Client: A histidine in a target loop offers its backbone to my nanobody, at a site otherwise notable for acidic side chains. The target is a VRR-NUC domain-containing protein.

Target sequence: MLENKFKTGLVRELKERFPGCMVVHLDPNEIQGIPDLLVLYGTTWGALEGKKSATASHRPNQNYYVQQMDEMSFAAFIYPENKEEVLNELARSFEAHGETCPPRSK

Starting nanobody: QVQLQESGGGLVQPGGSLRLSCAASGFRFIISPMSWVRQAPGEGREWVSDISHNGDLTFYADSVKGRFTIARDNVKNTLYLLMDSLKSDDTAVYYCARALGFSRTADEDYYSHWGQGTQVTVSS

Folding the sequences together gives this model.
């Protein structure tokens, strides 16, 4: 699967799963290795770095920023194989910060 | 606070078997790849095995292929290493580590957290 195709579908799913969220694409030219997506939801946020698969390579500074941002709030590498688990954990992070996430419609 | 606690090490004869466990807490285990890394006396760290978040993908160092099996239980948040046909060269401290990806390396830049280790000694 192409990484861009996965990311496009992911943005759509994030908006369905977290109604009213804002999905912002972060600029890698300002901070090389920053996660690509920032999801703002109510008073909290999560950052996601999309990969085409579980075995896709990571750049060393991607590892650094995912770790640092996860300590601040939530950050994770996300790919087709872990997407459902990651989105569930993101929802739990939002709820831990006082937000209400709709039940899954599926 | 992240905790990784290894157990199950000990003294075993050549050809013997051990099962290492690693209890994980304080992080999102179910979405994390995990690794075993070992360090023999007087040597640097050596990558042993990787497992994907759901266990569907596993990778092994050539030195342990066919003898070691990595597994995980995402209900109990526990990582395992089943070690068979142990050799004296397997004597080491074995570390459980939370991986950020599959680097197949012991380079610390690829791991966010490490356990304290459990000693495995293979001698007659």
């Amino acid at each position: 699967m192409l990484e861009n195709k996965f990311k496009t579908g992911l943005v759509r799913e994030l908006k369905e799963r977290f109604p009213g969220c804002m999905v912002v694409h972060l600029d890698p030219n300002e901070i090389q290795g920053i996660p690509d997506l920032l999801v703002l939801y109510g008073t909290t946020w999560g950052a996601l770095e999309g990969k085409k698969s579980a075995t896709a390579s990571h750049r060393p500074n991607q590892n650094y920023y995912v770790q640092q941002m996860d300590e601040m709030s939530f950050a994770a590498f996300i790919y087709p194989e872990n997407k459902e688990e990651v989105l569930n954990e993101l929802a739990r992070s939002f709820e831990a910060h006082g937000e209400t996430c709709p039940p899954r419609s599926k | 606070q992240v905790q990784l606690q290894e157990s199950g090490g000990g003294l075993v004869q050549p050809g013997g078997s051990l099962r290492l466990s690693c209890a994980a807490s304080g992080f999102r285990f179910i979405i994390s790849p995990m690794s075993w890394v070992r360090q023999a006396p007087g040597e640097g760290r050596e990558w042993v095995s990787d497992i994907s978040h759901n266990g569907d993908l596993t990778f092994y160092a050539d030195s342990v292929k066919g003898r070691f099996t990595i597994a995980r239980d995402n209900v109990k948040n526990t990582l395992y290493l089943l070690m068979d046909s142990l050799k004296s060269d397997d004597t080491a401290v074995y570390y459980c580590a939370r991986a950020l990806g599959f680097s197949r390396t012991a380079d610390e830049d690829y791991y966010s957290h490490w356990g304290q280790g459990t000693q495995v000694t293979v001698s007659s």

Consultant: The structures here are computed, and every verdict on binding is a prediction from a modeled interface, not a measurement. Numbering runs sequentially along each chain, without an antibody scheme. Each mutant is made from and compared with the best design so far, the incumbent.

Client: What does L57I do? In CDR2, the binder's L57 only grazes target A54 and T55.

Consultant: Predicted binding is about the same, so the starting design stays. Isoleucine rests against target T55, and the two similarly sized aliphatic residues seem interchangeable here.

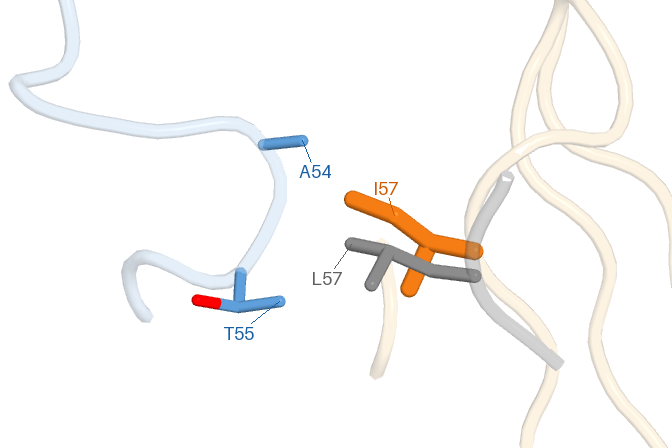
L57I beside target A54 and T55, with the old side chain gray, the new one orange and target residues blue. Here and below, any dashes link polar atoms that lie close in one sampled model; the discussion ignores those that don't recur across predictions.

Client: And L100E? This CDR3 leucine lies against target N63, and its backbone hydrogen-bonds to that histidine, H58.

Consultant: The calculation has no real preference, and leucine stays. Glutamate keeps both contacts and reaches target F77, while binder S112 loses touch with target Q67. A backbone bond can survive quite different side chains.

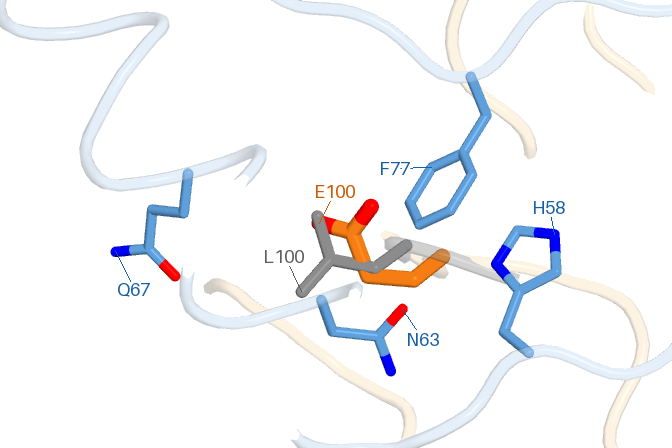
L100E with target H58, N63, Q67 and F77.

Client: What about D109L+S112Y in CDR3? Binder D109 brushes target N63, and binder S112 sits against target Q67.

Consultant: The pair is expected to make little difference and is not kept. L109 meets target P60 and forms a backbone hydrogen bond to N63. Y112 only skims target N63, V66, Q67 and F77, and binder H53 loses its hydrogen bond to target E81. Gains and losses may cancel.

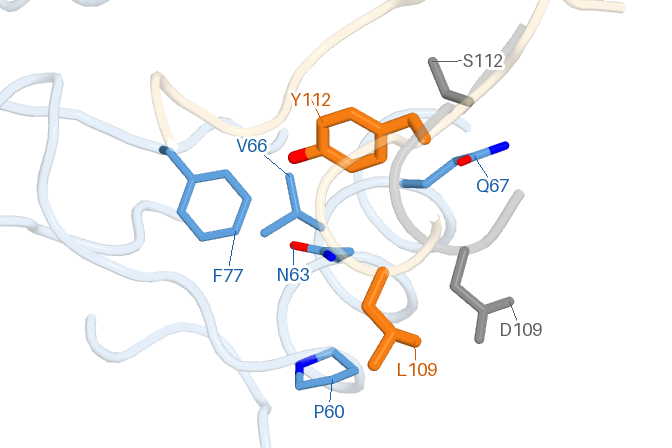
D109L+S112Y with target P60, N63, V66, Q67 and F77.

Client: How does H53Y fare? This CDR2 histidine hydrogen-bonds to the backbone of target E81 and nestles against E81, N82 and E85.

Consultant: It is predicted to weaken binding severely, and the mutant has no reliable placement on the target. Tyrosine is probably too long to reproduce the bond made by histidine's smaller ring.

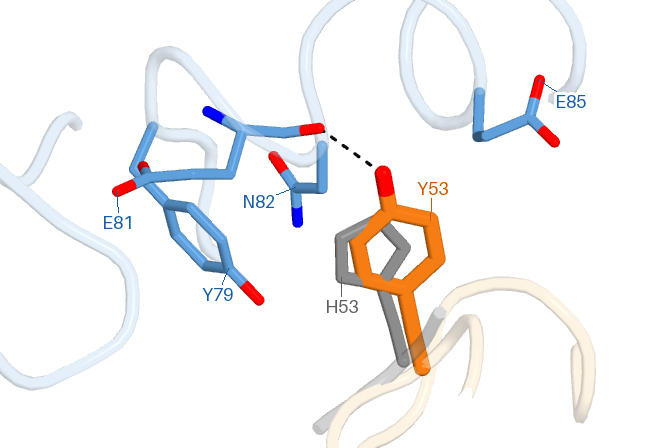
H53Y with target Y79, E81, N82 and E85.

Client: Suppose binder D109, with its faint touch on target N63, changes alone, as D109S?

Consultant: That is predicted to strengthen binding, and the mutant becomes the incumbent. S109 makes a backbone hydrogen bond to target N63. A smaller, uncharged side chain may let the loop settle closer, and shedding negative charge may suit this acidic site.

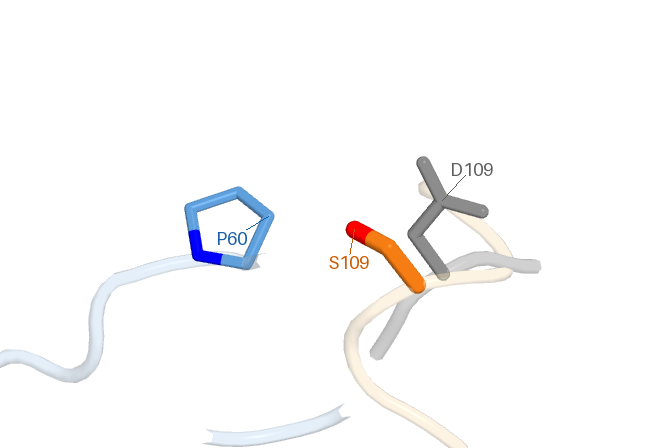
D109S near target P60.

Client: With S109 in place, what about I31T? In CDR1, I31 presses against target E85, V86 and E89.

Consultant: The calculation strongly disfavors it, and no dependable binding arrangement emerges. Threonine is branched like isoleucine but smaller and polar, so it likely covers the target's valine and the glutamates' carbon stems poorly.

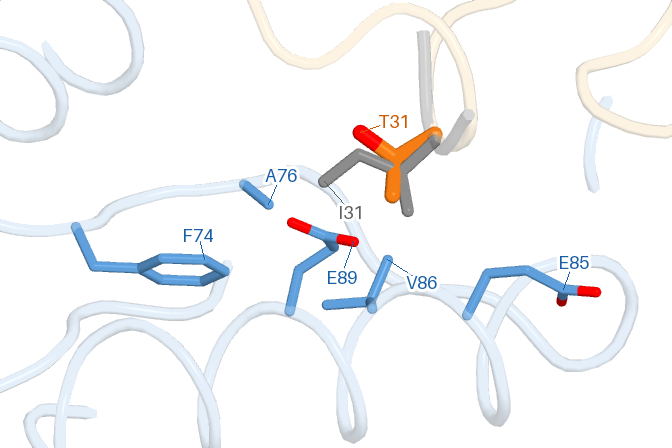
I31T with target F74, A76, E85, V86 and E89.

Client: And I30K+I31N? Binder I30 leans on target E89, beside I31 on that same helical patch.

Consultant: Together they are expected to hurt badly, leaving the nanobody's position uncertain. Lysine near glutamate sounds attractive, but any attraction is evidently insufficient. Given I31T, losing the nonpolar residue at 31 could explain this, though the pair does not separate the effects.

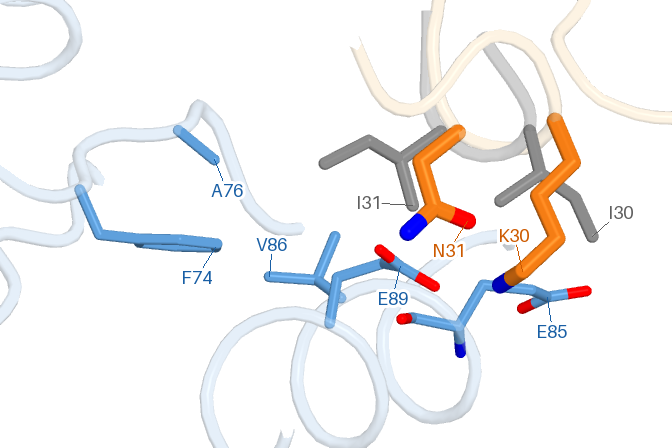
I30K+I31N laid onto the earlier design's pose, with target F74, A76, E85, V86 and E89.

Client: What happens with L57W, where the binder's leucine just skims target A54 and T55?

Consultant: It is predicted to destabilize the complex. Tryptophan makes only glancing contact with those residues and target E81, so its bulk apparently finds no snug place to sit.

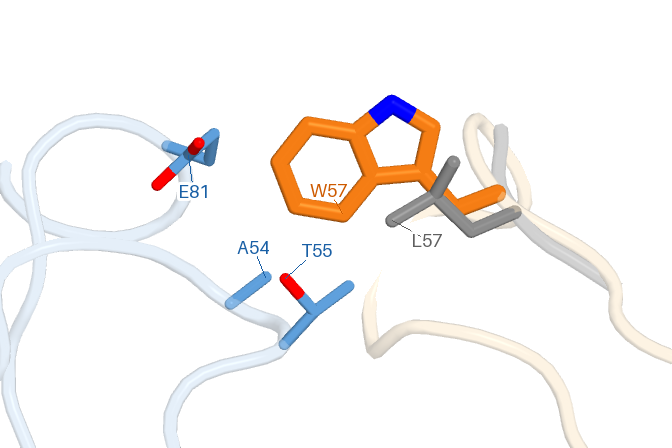
L57W with target A54, T55 and E81.

Client: How about S112N, replacing the binder serine that rests on target Q67?

Consultant: This change is expected to hurt. Asparagine merely brushes target N63 and Q67. Perhaps the larger amide disturbs a close fit without earning a hydrogen bond in return.

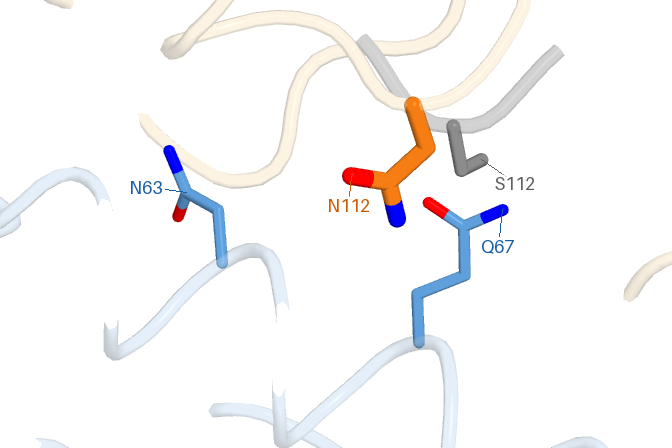
S112N with target N63 and Q67.

Client: Binder Y110, in CDR3, lies against target H58. What does Y110L do?

Consultant: It is disfavored by the calculation. Leucine holds no consistent contact with the target, plausibly because it lacks both tyrosine's reach and its polar tip.

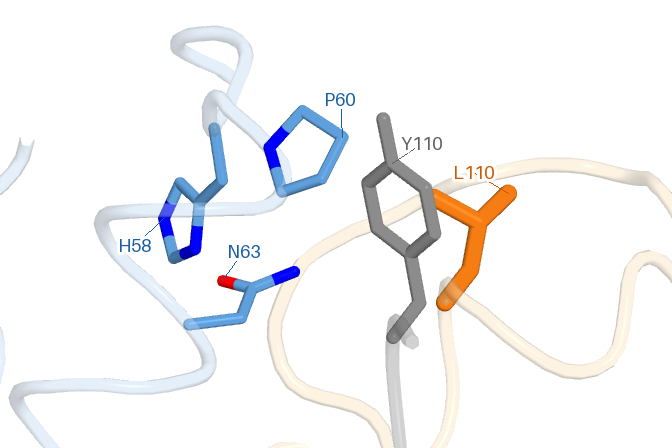
Y110L with target H58, P60 and N63.

Client: And R28W? This CDR1 arginine forms a salt bridge with target D70 and lies along F74 and E89.

Consultant: The change is predicted to destabilize the complex greatly, and the mutant cannot be placed with confidence. Tryptophan cannot supply the charge pairing, and its rigid rings may not fit where a flexible arginine does.

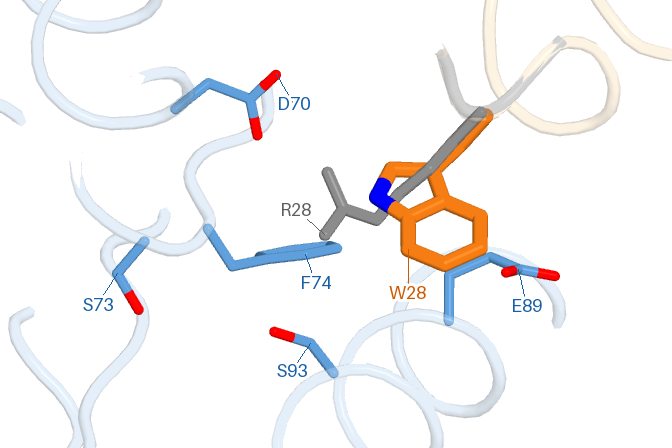
R28W with target D70, S73, F74, E89 and S93.

Client: What of L100N? The binder's leucine still touches target N63 and bonds to H58 through its backbone.

Consultant: This one is predicted to weaken binding. Asparagine keeps both contacts and adds target F77, as the tolerated glutamate does, so the contacts do not explain the difference.

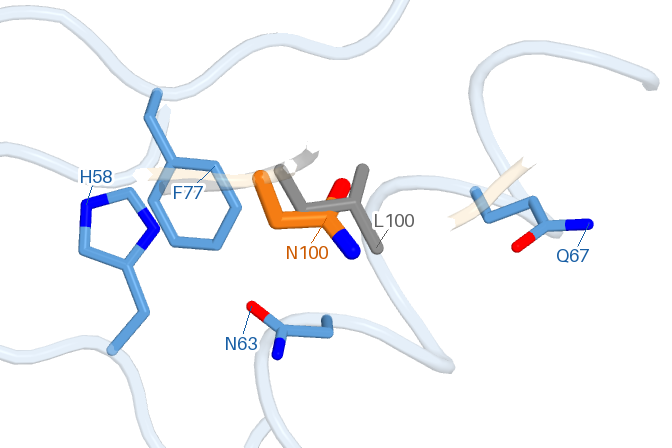
L100N with target H58, N63, Q67 and F77.

Client: What if L57G removes the binder side chain that lightly touches target A54 and T55?

Consultant: The calculation disfavors that. Glycine has no lasting target contact, although binder H53 gains a hydrogen bond to target E85 and binder L100 reaches target F77. With isoleucine tolerated and tryptophan disfavored, a medium aliphatic residue seems to fit, perhaps by supporting CDR2.

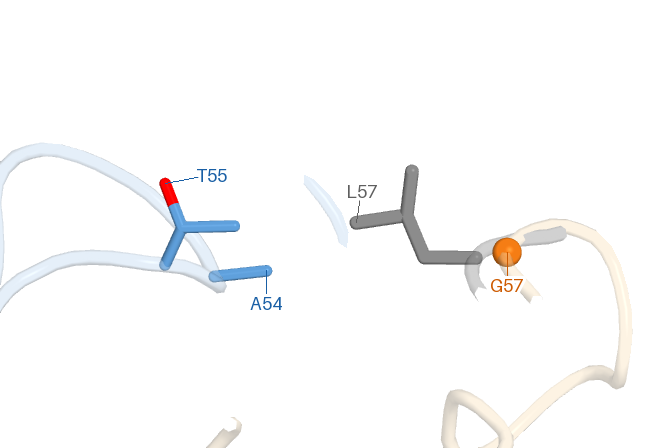
L57G with target A54 and T55.

Client: How does R28T compare, given that arginine's bridge to target D70 and its contact with F74 and E89?

Consultant: It is expected to hurt. Threonine retains only target E89, and binder I30 loses its own contact there, though binder L100 picks up target F77. Both replacements for arginine remove the positive charge, which suggests the salt bridge matters.

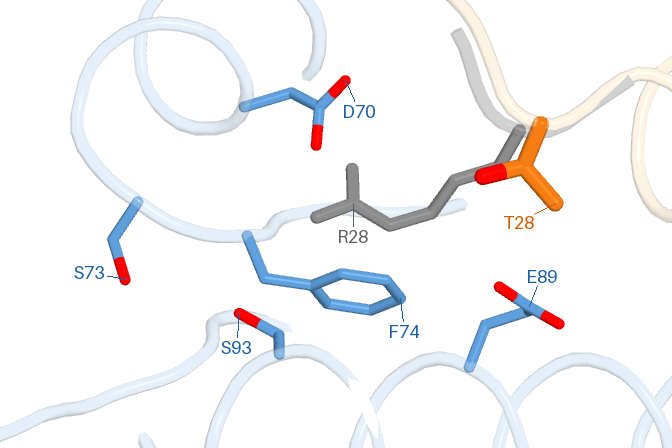
R28T with target D70, S73, F74, E89 and S93.

Client: And I30H, at the binder isoleucine resting on target E89?

Consultant: Binding is predicted to weaken. Yet histidine keeps that contact and hydrogen-bonds to E89, while binder R28 gains a salt bridge to the same glutamate. The contacts alone do not account for this; possibly the polar bonds fail to repay the cost of displacing water.

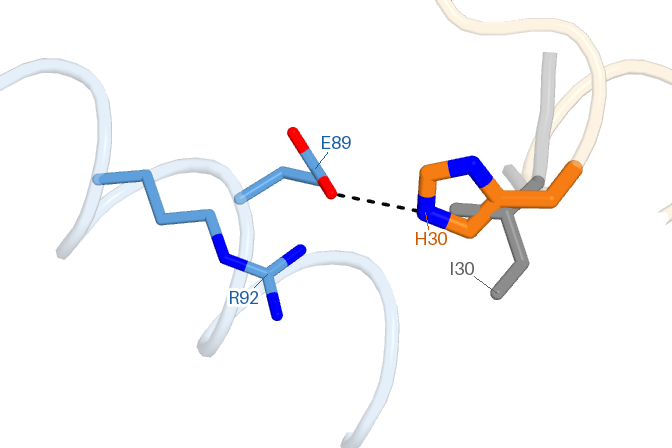
I30H with target E89 and R92.

Client: In CDR3, binder F102 covers target A54 and T55. What about F102L?

Consultant: It is predicted to stabilize the complex, so it joins D109S in the incumbent. Leucine sits against target A54 alone. The lost contact does not explain a gain, but a smaller nonpolar group may fit this loop more comfortably.

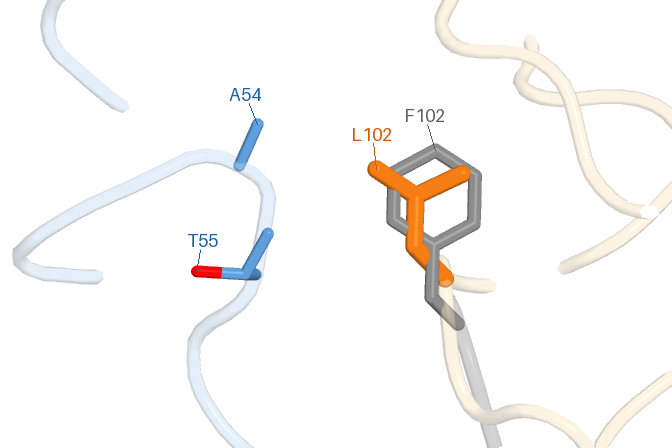
F102L with target A54 and T55.

Client: What does L100F+Y110Q do? In this incumbent, binder L100 has its backbone bond to target H58 and touches N63, Q67 and F77. Binder Y110 lies against target H58 and hydrogen-bonds to its backbone.

Consultant: The pair is favored by the calculation and is carried forward. F100 keeps leucine's contacts and also presses on target H58, while Q110 retains only the hydrogen bond. Binder S109 gains contact with target P60, and binder S112 leaves target Q67. Phenylalanine may take over the packing that tyrosine gives up, but neither change can be credited alone.

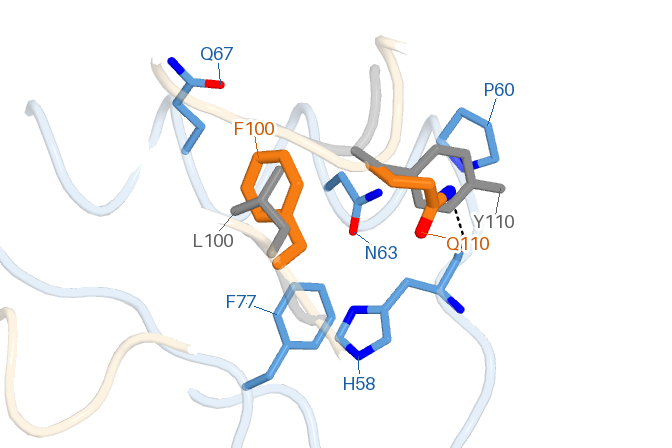
L100F+Y110Q with target H58, P60, N63, Q67 and F77.

Client: Which design comes out best overall?

Consultant: The one carrying L100F+F102L+D109S+Y110Q, all in CDR3, which is predicted to bind far more strongly than the start.

Its sequence: QVQLQESGGGLVQPGGSLRLSCAASGFRFIISPMSWVRQAPGEGREWVSDISHNGDLTFYADSVKGRFTIARDNVKNTLYLLMDSLKSDDTAVYYCARAFGLSRTADESQYSHWGQGTQVTVSS

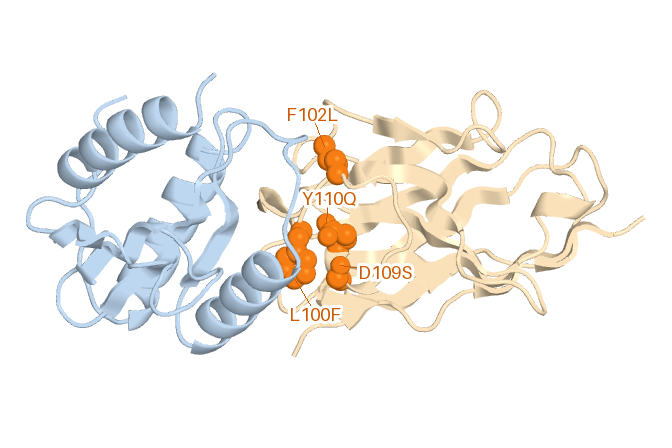
The whole final complex, with the target pale blue, the binder pale orange and side chains that differ from the start as orange spheres.

Client: So what does this target want from a binder?

Consultant: The predictions favor keeping the CDR1 and CDR2 anchors: arginine at 28 to pair with target D70, isoleucines at 30 and 31 against the target helix bearing E85, V86 and E89, and histidine at 53 to bond with the backbone of target E81. Even that acidic helix appears to prefer nonpolar cover.

In CDR3, they favor leucine at 102 against target A54 and a small, neutral serine at 109 beside target P60 and N63. Around target H58, they favor an aromatic ring at 100 combined with a hydrogen-bonding glutamine at 110.

They argue against bulky aromatic replacements at binder positions 28, 53 and 57, polar ones at 30 and 31, glycine at 57, leucine at 110, and asparagine at 100 or 112. Matching each side chain's size and chemistry to its patch appears to matter more than simply adding contacts.